Interviewer: What does the binder cover on this target?

Designer: The target is a cupin from Paracoccaceae, and the covered patch combines two short helices with the loops around them. Its middle is greasy, rich in methionine, phenylalanine, leucine and alanine. Its rim is polar, with several acidic side chains and exposed backbone. The binder is a 64-residue helical minibinder that lays its second and third helices across this patch.

Interviewer: Here are the two sequences we start from.
Target: MPKIVVTGHENGASVVAKSFDRPTGYFDTMPAFSAVLVWSTGETCSIPLTGDFDASARASVLPAAGEVNLMIVTYPPDRTPMPEGFDPAKFGAEMLSKLPGLAEKFEENGMHTTDTIDFGVILEGALVLKLDDEQTVALSAGDIVVQNGTRHGWSNPGDTPTTVAFTMVGARRA
Starting binder: MKKKKKKKRKKKFKELKKKMKEFMETGDEEAADEAFKLIFELAQEDPDLRQEVMNKALILVKHA

Predicted complex (target, then binder):
């Protein structure tokens, strides 16, 4: 199981502050889809590390200006069969509940725009970035995408799940 | 058979957009129920439309 290791300070010495298995945030309404906020610097973004991270305490998964958040998302293949008993209304509610702040930015076609600079690293699988004017970029494991607050969407036209680590920096839009 | 199914799905998609508009403009809950039904049908019938119609479900819930 991949790990997340968080370093810190104890009496001025470097230490491992926390070490845990990479979490998942699989949706009840779409069990093949996972999205989870893993870590945040907090708005002050200070060193040394103070306090503990609690995703449930946040009003939004998006970072405020100057804040840095780490999200990990697993995109199932677009052609993944619908779960038995799928309820579209419950899916919509789950998006708003598990991805507050981000879910509100989604347009009806799946494109979304956030006031963030995002560093997306493809950890596993392949994914297609969708931009305006039907532009697309094919990405595979090891590829990195840097989003500068751009309107975009994602597609997984392959036959395996794709996992991406997104480091999102809260930015000011001019 | 495939051509007929594809034309039927396009008609459903147009009806979905119409029912969403009716709900969002008037608050007609019957239109919302019909929109959710069409979303379910389209998501089951056409993998290529699945993500888009599911995003429409999110929009409807957000509006309600």
């Amino acid at each position: 199981m991949p790990k997340i290791v968080v370093t810190g300070h104890e009496n001025g010495a470097s230490v491992v502050a926390k070490s845990f298995d990479r979490p998942t945030g699989y949706f009840d309404t779409m069990p093949a889809f996972s999205a989870v906020l893993v870590w945040s610097t907090g708005e002050t973004c200070s060193i040394p590390l103070t306090g503990d991270f609690d995703a449930s305490a946040r009003a939004s998964v998006l970072p405020a200006a100057g804040e840095v958040n780490l999200m990990i998302v697993t995109y199932p293949p677009d052609r993944t069969p619908m779960p038995e008993g799928f309820d579209p209304a419950k899916f919509g509610a789950e998006m708003l509940s598990k991805l507050p702040g981000l879910a509100e930015k989604f347009e009806e076609n799946g494109m979304h725009t956030t006031d963030t600079i995002d560093f997306g690293v493809i950890l596993e699988g392949a994914l297609v970035l969708k931009l305006d004017d039907e532009q697309t970029v094919a990405l595979s494991a090891g590829d990195i995408v840097v989003q500068n607050g751009t309107r975009h969407g994602w597609s997984n036209p392959g036959d395996t799940p794709t996992t991406v680590a997104f480091t999102m920096v809260g930015a000011r839009r001019a | 058979m495939k051509k007929k199914k594809k034309k039927k799905r396009k008609k459903k998609f147009k009806e979905l957009k119409k029912k969403m508009k009716e709900f969002m403009e008037t608050g007609d809950e019957e239109a919302a129920d019909e929109a959710f039904k069409l979303i379910f049908e389209l998501a089951q019938e056409d993998p290529d439309l699945r993500q888009e119609v599911m995003n429409k479900a999110l929009i409807l819930v957000k509006h309600a």

Designer: One caution: every structure and every outcome here is computed, not measured, so real binding could turn out differently.

Interviewer: The first mutation is L58I, in the third helix. What does the old residue do?

Designer: The binder's Leu58 sits in the greasy middle, against the target's Gly92, Met95, Leu96, Ala103 and Phe106. The mutant is expected to be a stronger binder and becomes the current lead. Ile58 keeps Met95, Leu96 and Ala103, and swaps Gly92 and Phe106 for Phe91. Perhaps the branched side chain fills this pocket better.

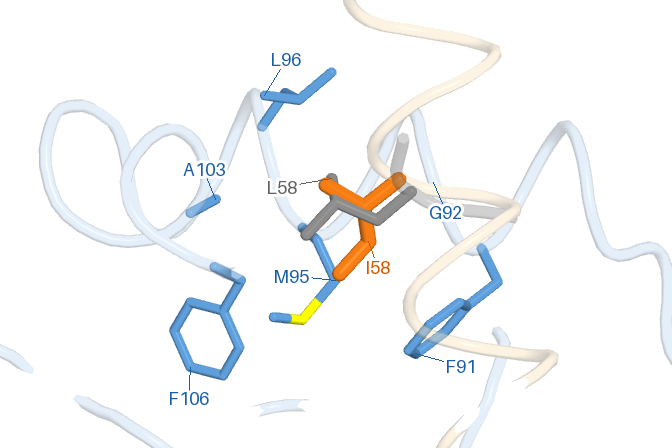
L58I beside target residues Phe91, Gly92, Met95, Leu96, Ala103 and Phe106, with the old side chain gray, the new one orange and the target blue. Throughout, dashed lines are the polar contacts of just the one model drawn; a bond that most other predictions lack is treated as absent in the text.

Interviewer: Next, a double mutant, R50Y/K56E. Both residues are on helix 3.

Designer: Arg50 hydrogen-bonds to the backbone of the target's Thr80 and rests on Met82. Lys56 forms a salt bridge with the target's Glu108. The pair is predicted to be severely damaging, so the lead stands. The model no longer settles on a way of docking. Glu56 would set negative charge against Glu108, a likely problem, but the two mutations can't be judged separately.

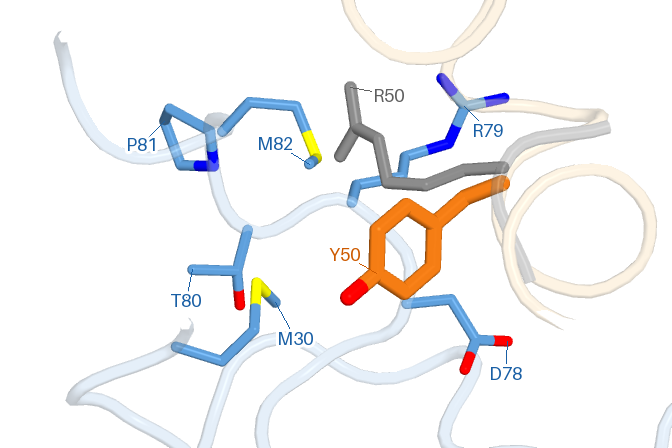
R50Y, laid onto the earlier design's pose, near target residues Met30, Asp78, Arg79, Thr80, Pro81 and Met82.

Interviewer: K62L, near the end of helix 3?

Designer: Lys62 lies along the target's Leu96 and Glu104, and hydrogen-bonds to the backbone of Glu104. Leucine makes a poorer predicted binder, and the mutation is dropped. Leu62 still touches both residues but can't make the hydrogen bond. A positive side chain probably suits this acidic edge better than a purely greasy one.

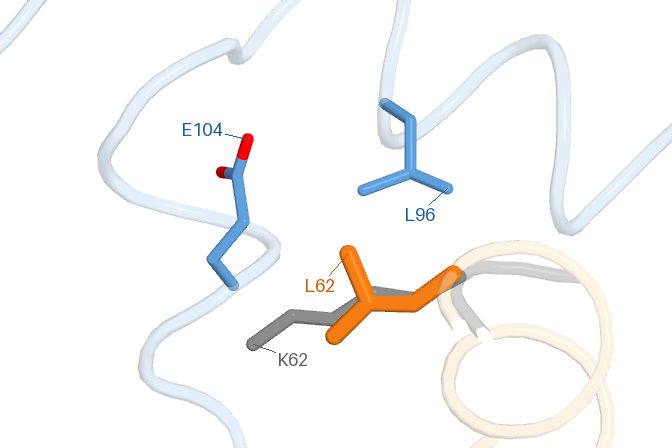
K62L beside target residues Leu96 and Glu104.

Interviewer: Then N55A, which shortens a polar side chain.

Designer: Asn55 faces the loop at the polar rim, touching the target's Glu108 and Gly110. The change is computed to be favorable, and Ala55 joins the lead. The alanine itself makes only glancing contact with the loop, while its neighbors gain: Gln51 now hydrogen-bonds to Asp78, and Lys56 to the backbone of Glu108. A smaller residue may simply let the helix sit more comfortably here.

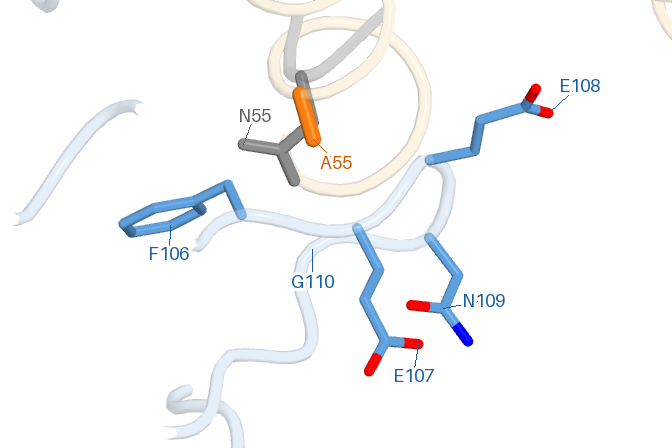
N55A at the target loop formed by Phe106, Glu107, Glu108, Asn109 and Gly110.

Interviewer: R50Y returns, now paired with A55E. What is at stake?

Designer: In the current lead, Arg50 hydrogen-bonds to the backbone of the target's Pro77, Asp78 and Thr80, and packs against Met82. Ala55 only grazes the loop from Glu107 to Gly110. The double mutant is expected to be a much weaker binder, with no docking the model trusts. The lead is unchanged. Glu55 would bring negative charge towards Glu107 and Glu108, while Tyr50 gives up arginine's positive charge. Either could hurt, and the pair doesn't say which matters more.

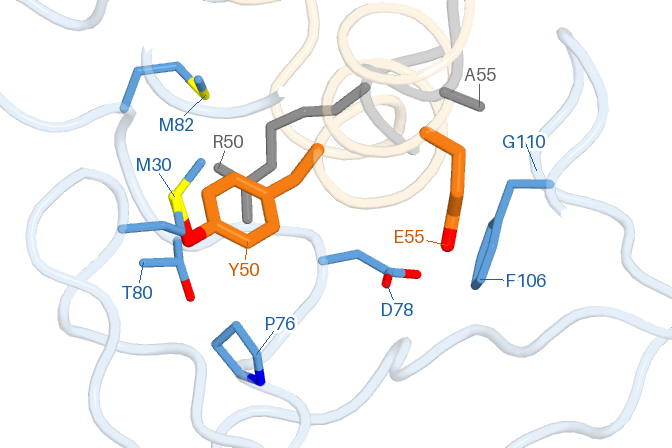
R50Y/A55E near target residues Met30, Pro76, Asp78, Thr80, Met82, Phe106 and Gly110.

Interviewer: Q44Y/P47Y puts two tyrosines near the turn between helices 2 and 3.

Designer: Gln44 lightly brushes the target's Met82, and Pro47 sits on Arg79. Together the tyrosines give a poorer predicted binder, so neither is kept. Tyr44 has fuller contact with Met82, and Tyr47 still covers Arg79. The contacts therefore don't explain the loss.

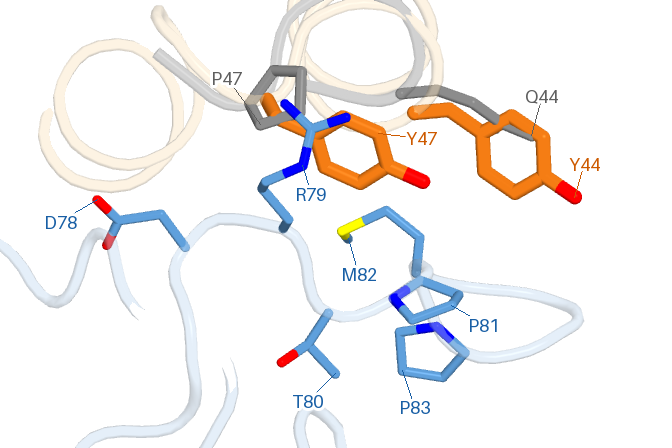
Q44Y/P47Y near target residues Asp78, Arg79, Thr80, Pro81, Met82 and Pro83.

Interviewer: V61A trims a side chain on helix 3. What does the valine hold?

Designer: Val61 packs against the target's Ala89, Gly92, Ala93 and Leu96. Trimming it is predicted to be tolerated, with binding about level, and the lead keeps its valine. Ala61 touches only Gly92, so this spot seems able to give up some greasy contact without much penalty.

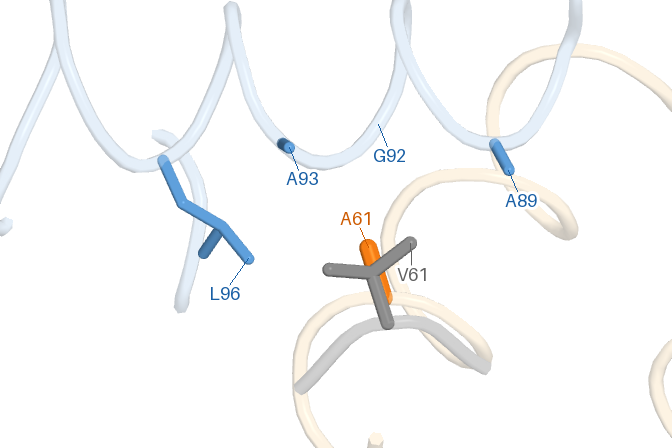
V61A against target residues Ala89, Gly92, Ala93 and Leu96.

Interviewer: And V61N, at the same place?

Designer: The starting contacts are the same four. Asparagine is computed to be unfavorable, and Val61 stays. Asn61 hydrogen-bonds to the backbone of Ala89 and touches Gly92 and Ala93, but loses Leu96. One new hydrogen bond probably doesn't repay placing a polar group on a greasy surface.

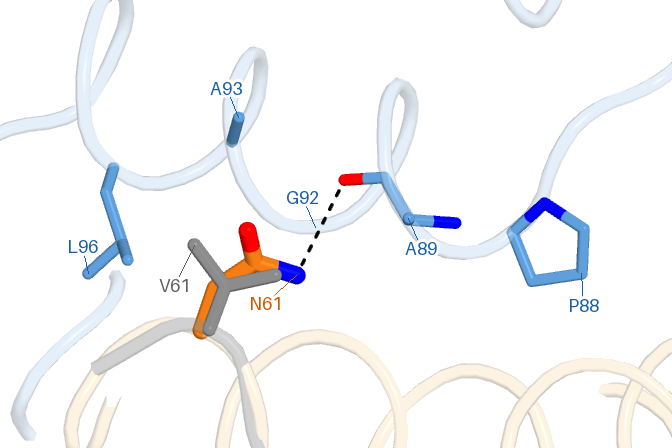
V61N against target residues Pro88, Ala89, Gly92, Ala93 and Leu96.

Interviewer: I58F brings an aromatic ring to the greasy middle.

Designer: Ile58 now packs against the target's Met95, Leu96, Ala103 and Phe106. The mutant is expected to be a far weaker binder, and isoleucine is retained. No reliable docking comes out of the model. Phenylalanine is greasy too, so size is the likelier fault: the ring may be too bulky for this pocket.

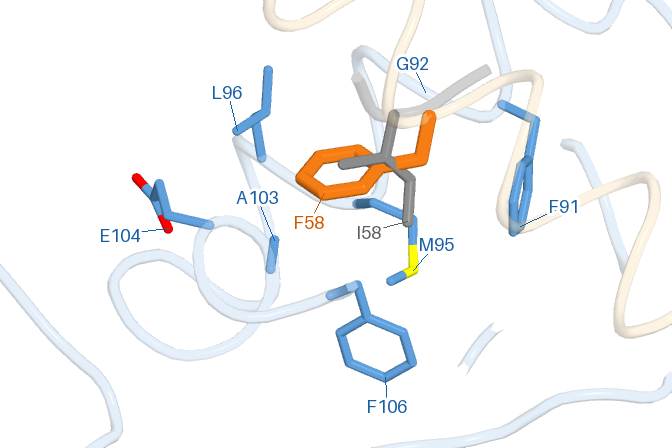
I58F near target residues Phe91, Gly92, Met95, Leu96, Ala103, Glu104 and Phe106.

Interviewer: V61L keeps position 61 greasy but makes it larger.

Designer: Val61 again starts on Ala89, Gly92, Ala93 and Leu96 of the target. Leucine is predicted to be strongly damaging, and the current lead holds. Yet Leu61 loses only Leu96, and the binder's Gln44 even gains Met82. Such modest changes don't account for so large a drop.

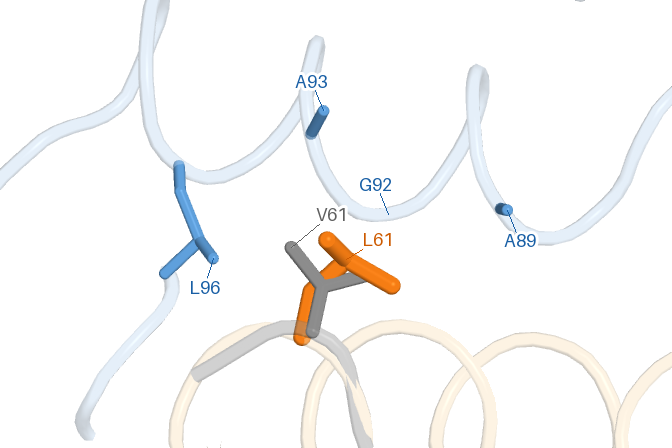
V61L against target residues Ala89, Gly92, Ala93 and Leu96.

Interviewer: R50L tests position 50 by itself.

Designer: Arg50 has its hydrogen bonds to the backbone of Pro77, Asp78 and Thr80, plus its contact with Met82. The leucine mutant is a much poorer predicted binder, so arginine remains. Leu50 turns to the target's Met30 and Phe86 and makes none of those hydrogen bonds. Greasy contact apparently can't replace them.

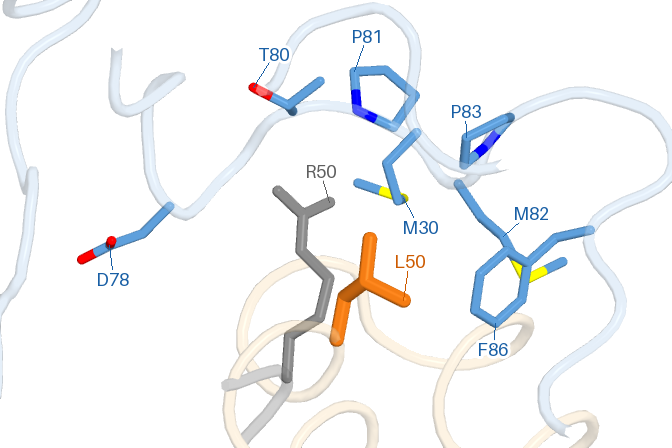
R50L near target residues Met30, Asp78, Thr80, Pro81, Met82, Pro83 and Phe86.

Interviewer: A57I/I58V enlarges one residue and trims its neighbor.

Designer: Ala57 touches the target's Pro88, while Ile58 holds Met95, Leu96, Ala103 and Phe106. This mutant is computed to be highly unfavorable and is set aside. Ile57 reaches Phe86, Pro88 and Phe91, but Val58 loses Phe106, and the binder's Ile39 and Phe40 both come away from Pro88. The larger residue at 57 may push helix 2 off the surface, though the pair leaves each mutation's share unknown.

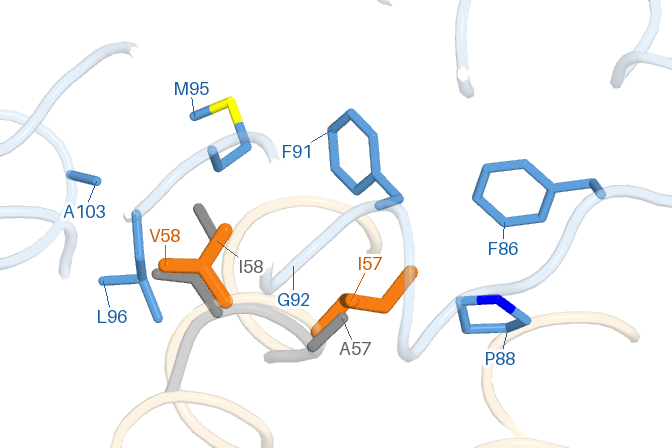
A57I/I58V near target residues Phe86, Pro88, Phe91, Gly92, Met95, Leu96 and Ala103.

Interviewer: Back on helix 2, A43Y adds a large aromatic residue.

Designer: Ala43 rests on the target's Met82. Tyrosine here is predicted to be tolerated, with no real gain or loss, so the lead is unaltered. Tyr43 stays on Met82, where Phe40 and Gln44 join it, while Arg50 loses that same contact. The gains and losses may roughly cancel.

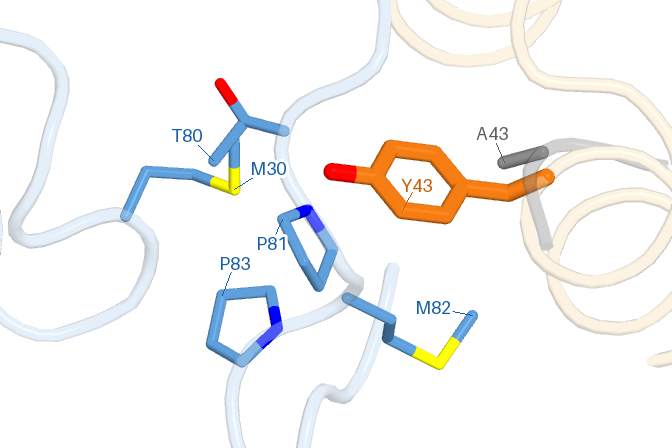
A43Y near target residues Met30, Thr80, Pro81, Met82 and Pro83.

Interviewer: E52S/M54F changes two helix 3 positions together.

Designer: Glu52 touches the target's Asn109, and Met54 fills a greasy pocket of Met30, Met82, Phe86 and Phe91. The pair is predicted to be advantageous, and both mutations enter the lead. Ser52 hydrogen-bonds to the backbone of Glu108, and Phe54 keeps all four of its partners, though Gln51 loses its hydrogen bonds to Asp78 and Trp154. Removing a negative charge near Glu108 may help, as may an aromatic ring in that pocket. The credit can't be divided.

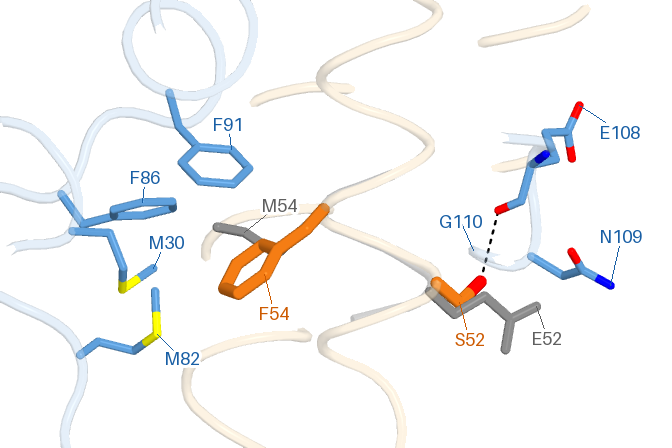
E52S/M54F near target residues Met30, Met82, Phe86, Phe91, Glu108, Asn109 and Gly110.

Interviewer: R50Q/I59M?

Designer: Arg50 now hydrogen-bonds to the backbone of Asp78 and Thr80 and touches Met82. Ile59 packs against the target's Glu107 and Glu108. The double mutant is expected to be a far weaker binder, and the lead carries on without it. Again the docking isn't dependable. Glutamine is polar but shorter and uncharged, which may be why it can't stand in for arginine, though I59M could contribute.

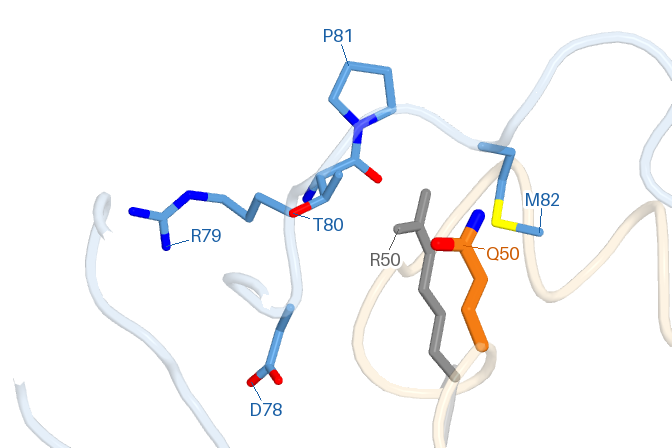
R50Q, laid onto the earlier design's pose, near target residues Asp78, Arg79, Thr80, Pro81 and Met82.

Interviewer: F40A/V61M trims helix 2 and lengthens a side chain on helix 3.

Designer: Phe40 packs against the target's Phe86 and Pro88, and Val61 against Ala89, Gly92, Ala93 and Leu96. Together they make a better predicted binder, and the lead takes up both. Ala40 keeps only Pro88, and Met61 keeps all but Leu96. With fewer direct contacts, the gain isn't explained by the contacts, nor can it be assigned to either mutation.

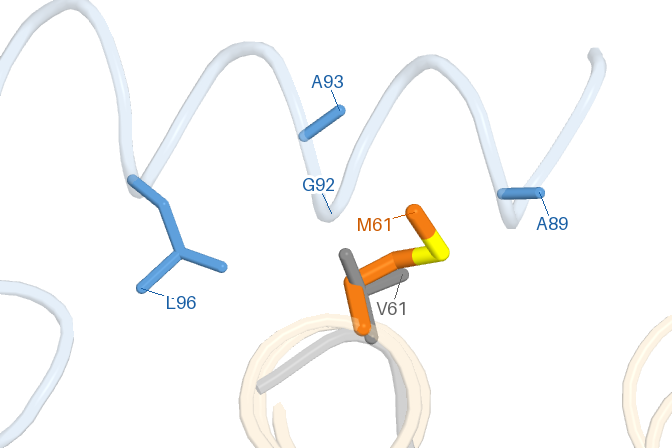
V61M against target residues Ala89, Gly92, Ala93 and Leu96.

Interviewer: Q51S shortens a polar residue on helix 3.

Designer: Gln51 makes only light contact with the target's Asp78, Asn109, Gly110 and Trp154. Serine is predicted to be tolerated, leaving binding about where it was, and the lead keeps glutamine. Ser51 grazes Asn109, Gly110 and Lys130 instead. A side chain with so little hold probably has little to lose.

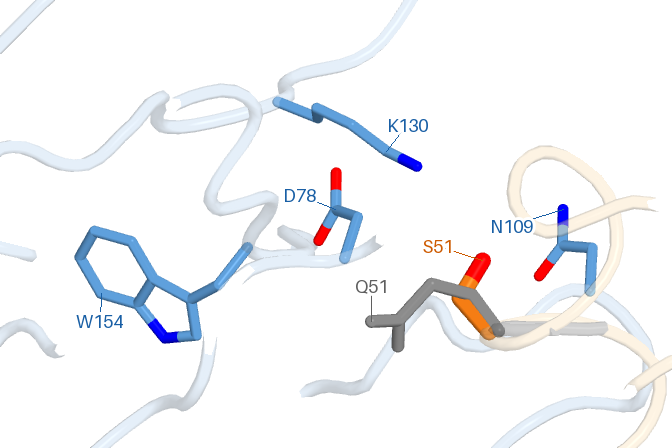
Q51S near target residues Asp78, Asn109, Lys130 and Trp154.

Interviewer: R50M puts a long, uncharged side chain at position 50.

Designer: Arg50 still has its hydrogen bonds to the backbone of Asp78 and Thr80, and its contact with Met82. Methionine is computed to be very unfavorable, and the lead keeps its arginine. Met50 holds on to Met82 but loses both hydrogen bonds, which suggests that they matter more than the greasy contact.

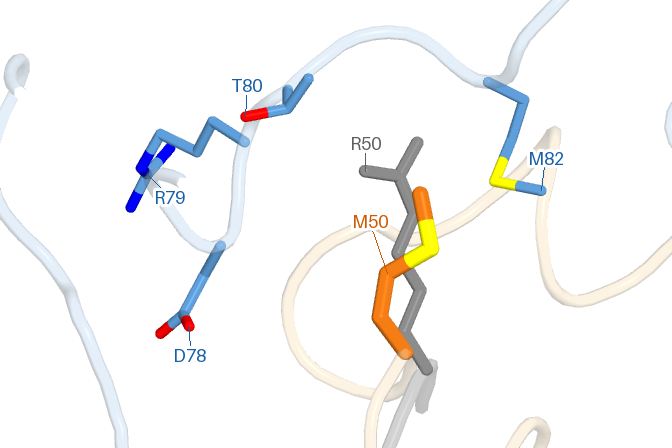
R50M near target residues Asp78, Arg79, Thr80 and Met82.

Interviewer: Where does that leave the design?

Designer: The best design carries F40A, E52S, M54F, N55A, L58I and V61M, and is expected to be a much stronger binder than the starting one.
Final binder: MKKKKKKKRKKKFKELKKKMKEFMETGDEEAADEAFKLIAELAQEDPDLRQSVFAKAIILMKHA

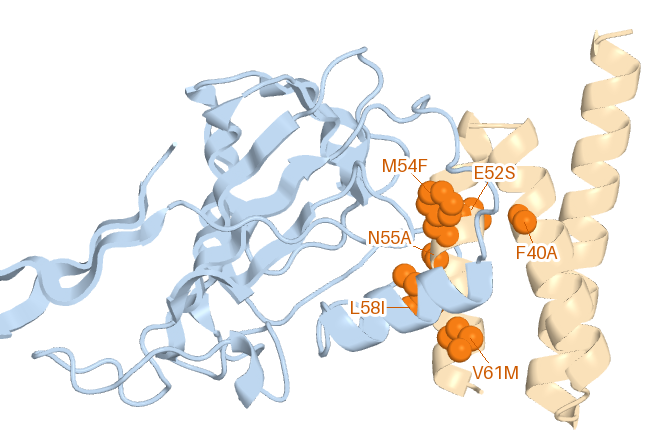
The whole final complex, target pale blue and binder pale orange, with the side chains that differ from the start as orange spheres.

Interviewer: So what does this target want from a binder?

Designer: The predictions favor a third helix that is greasy in the middle and positive or small at the rim. Position 50 wants arginine, for the backbone around Asp78 and Thr80. Leucine and methionine each fail there alone, and tyrosine and glutamine fail in pairs.

Position 58 wants a mid-sized greasy residue: isoleucine beats leucine, and phenylalanine looks too big. Valine fails only alongside A57I, so it remains unjudged. Position 54 suits a large greasy residue, with phenylalanine favored as part of a pair.

Position 61 is harder to read. Alanine matches valine, asparagine is weaker, leucine is much weaker, and methionine succeeds together with F40A. Greasy alone is no guarantee there.

Near the acidic side chains, lysine is the better choice at 62, and lysine at 56 faces Glu108. Alanine suits 55, and serine at 52 comes with a favorable pair. Added negative charge at 55 or 56 is best avoided, although both trials of it also lose Arg50. Positions 43 and 51 look forgiving, so they are poor places to seek large gains.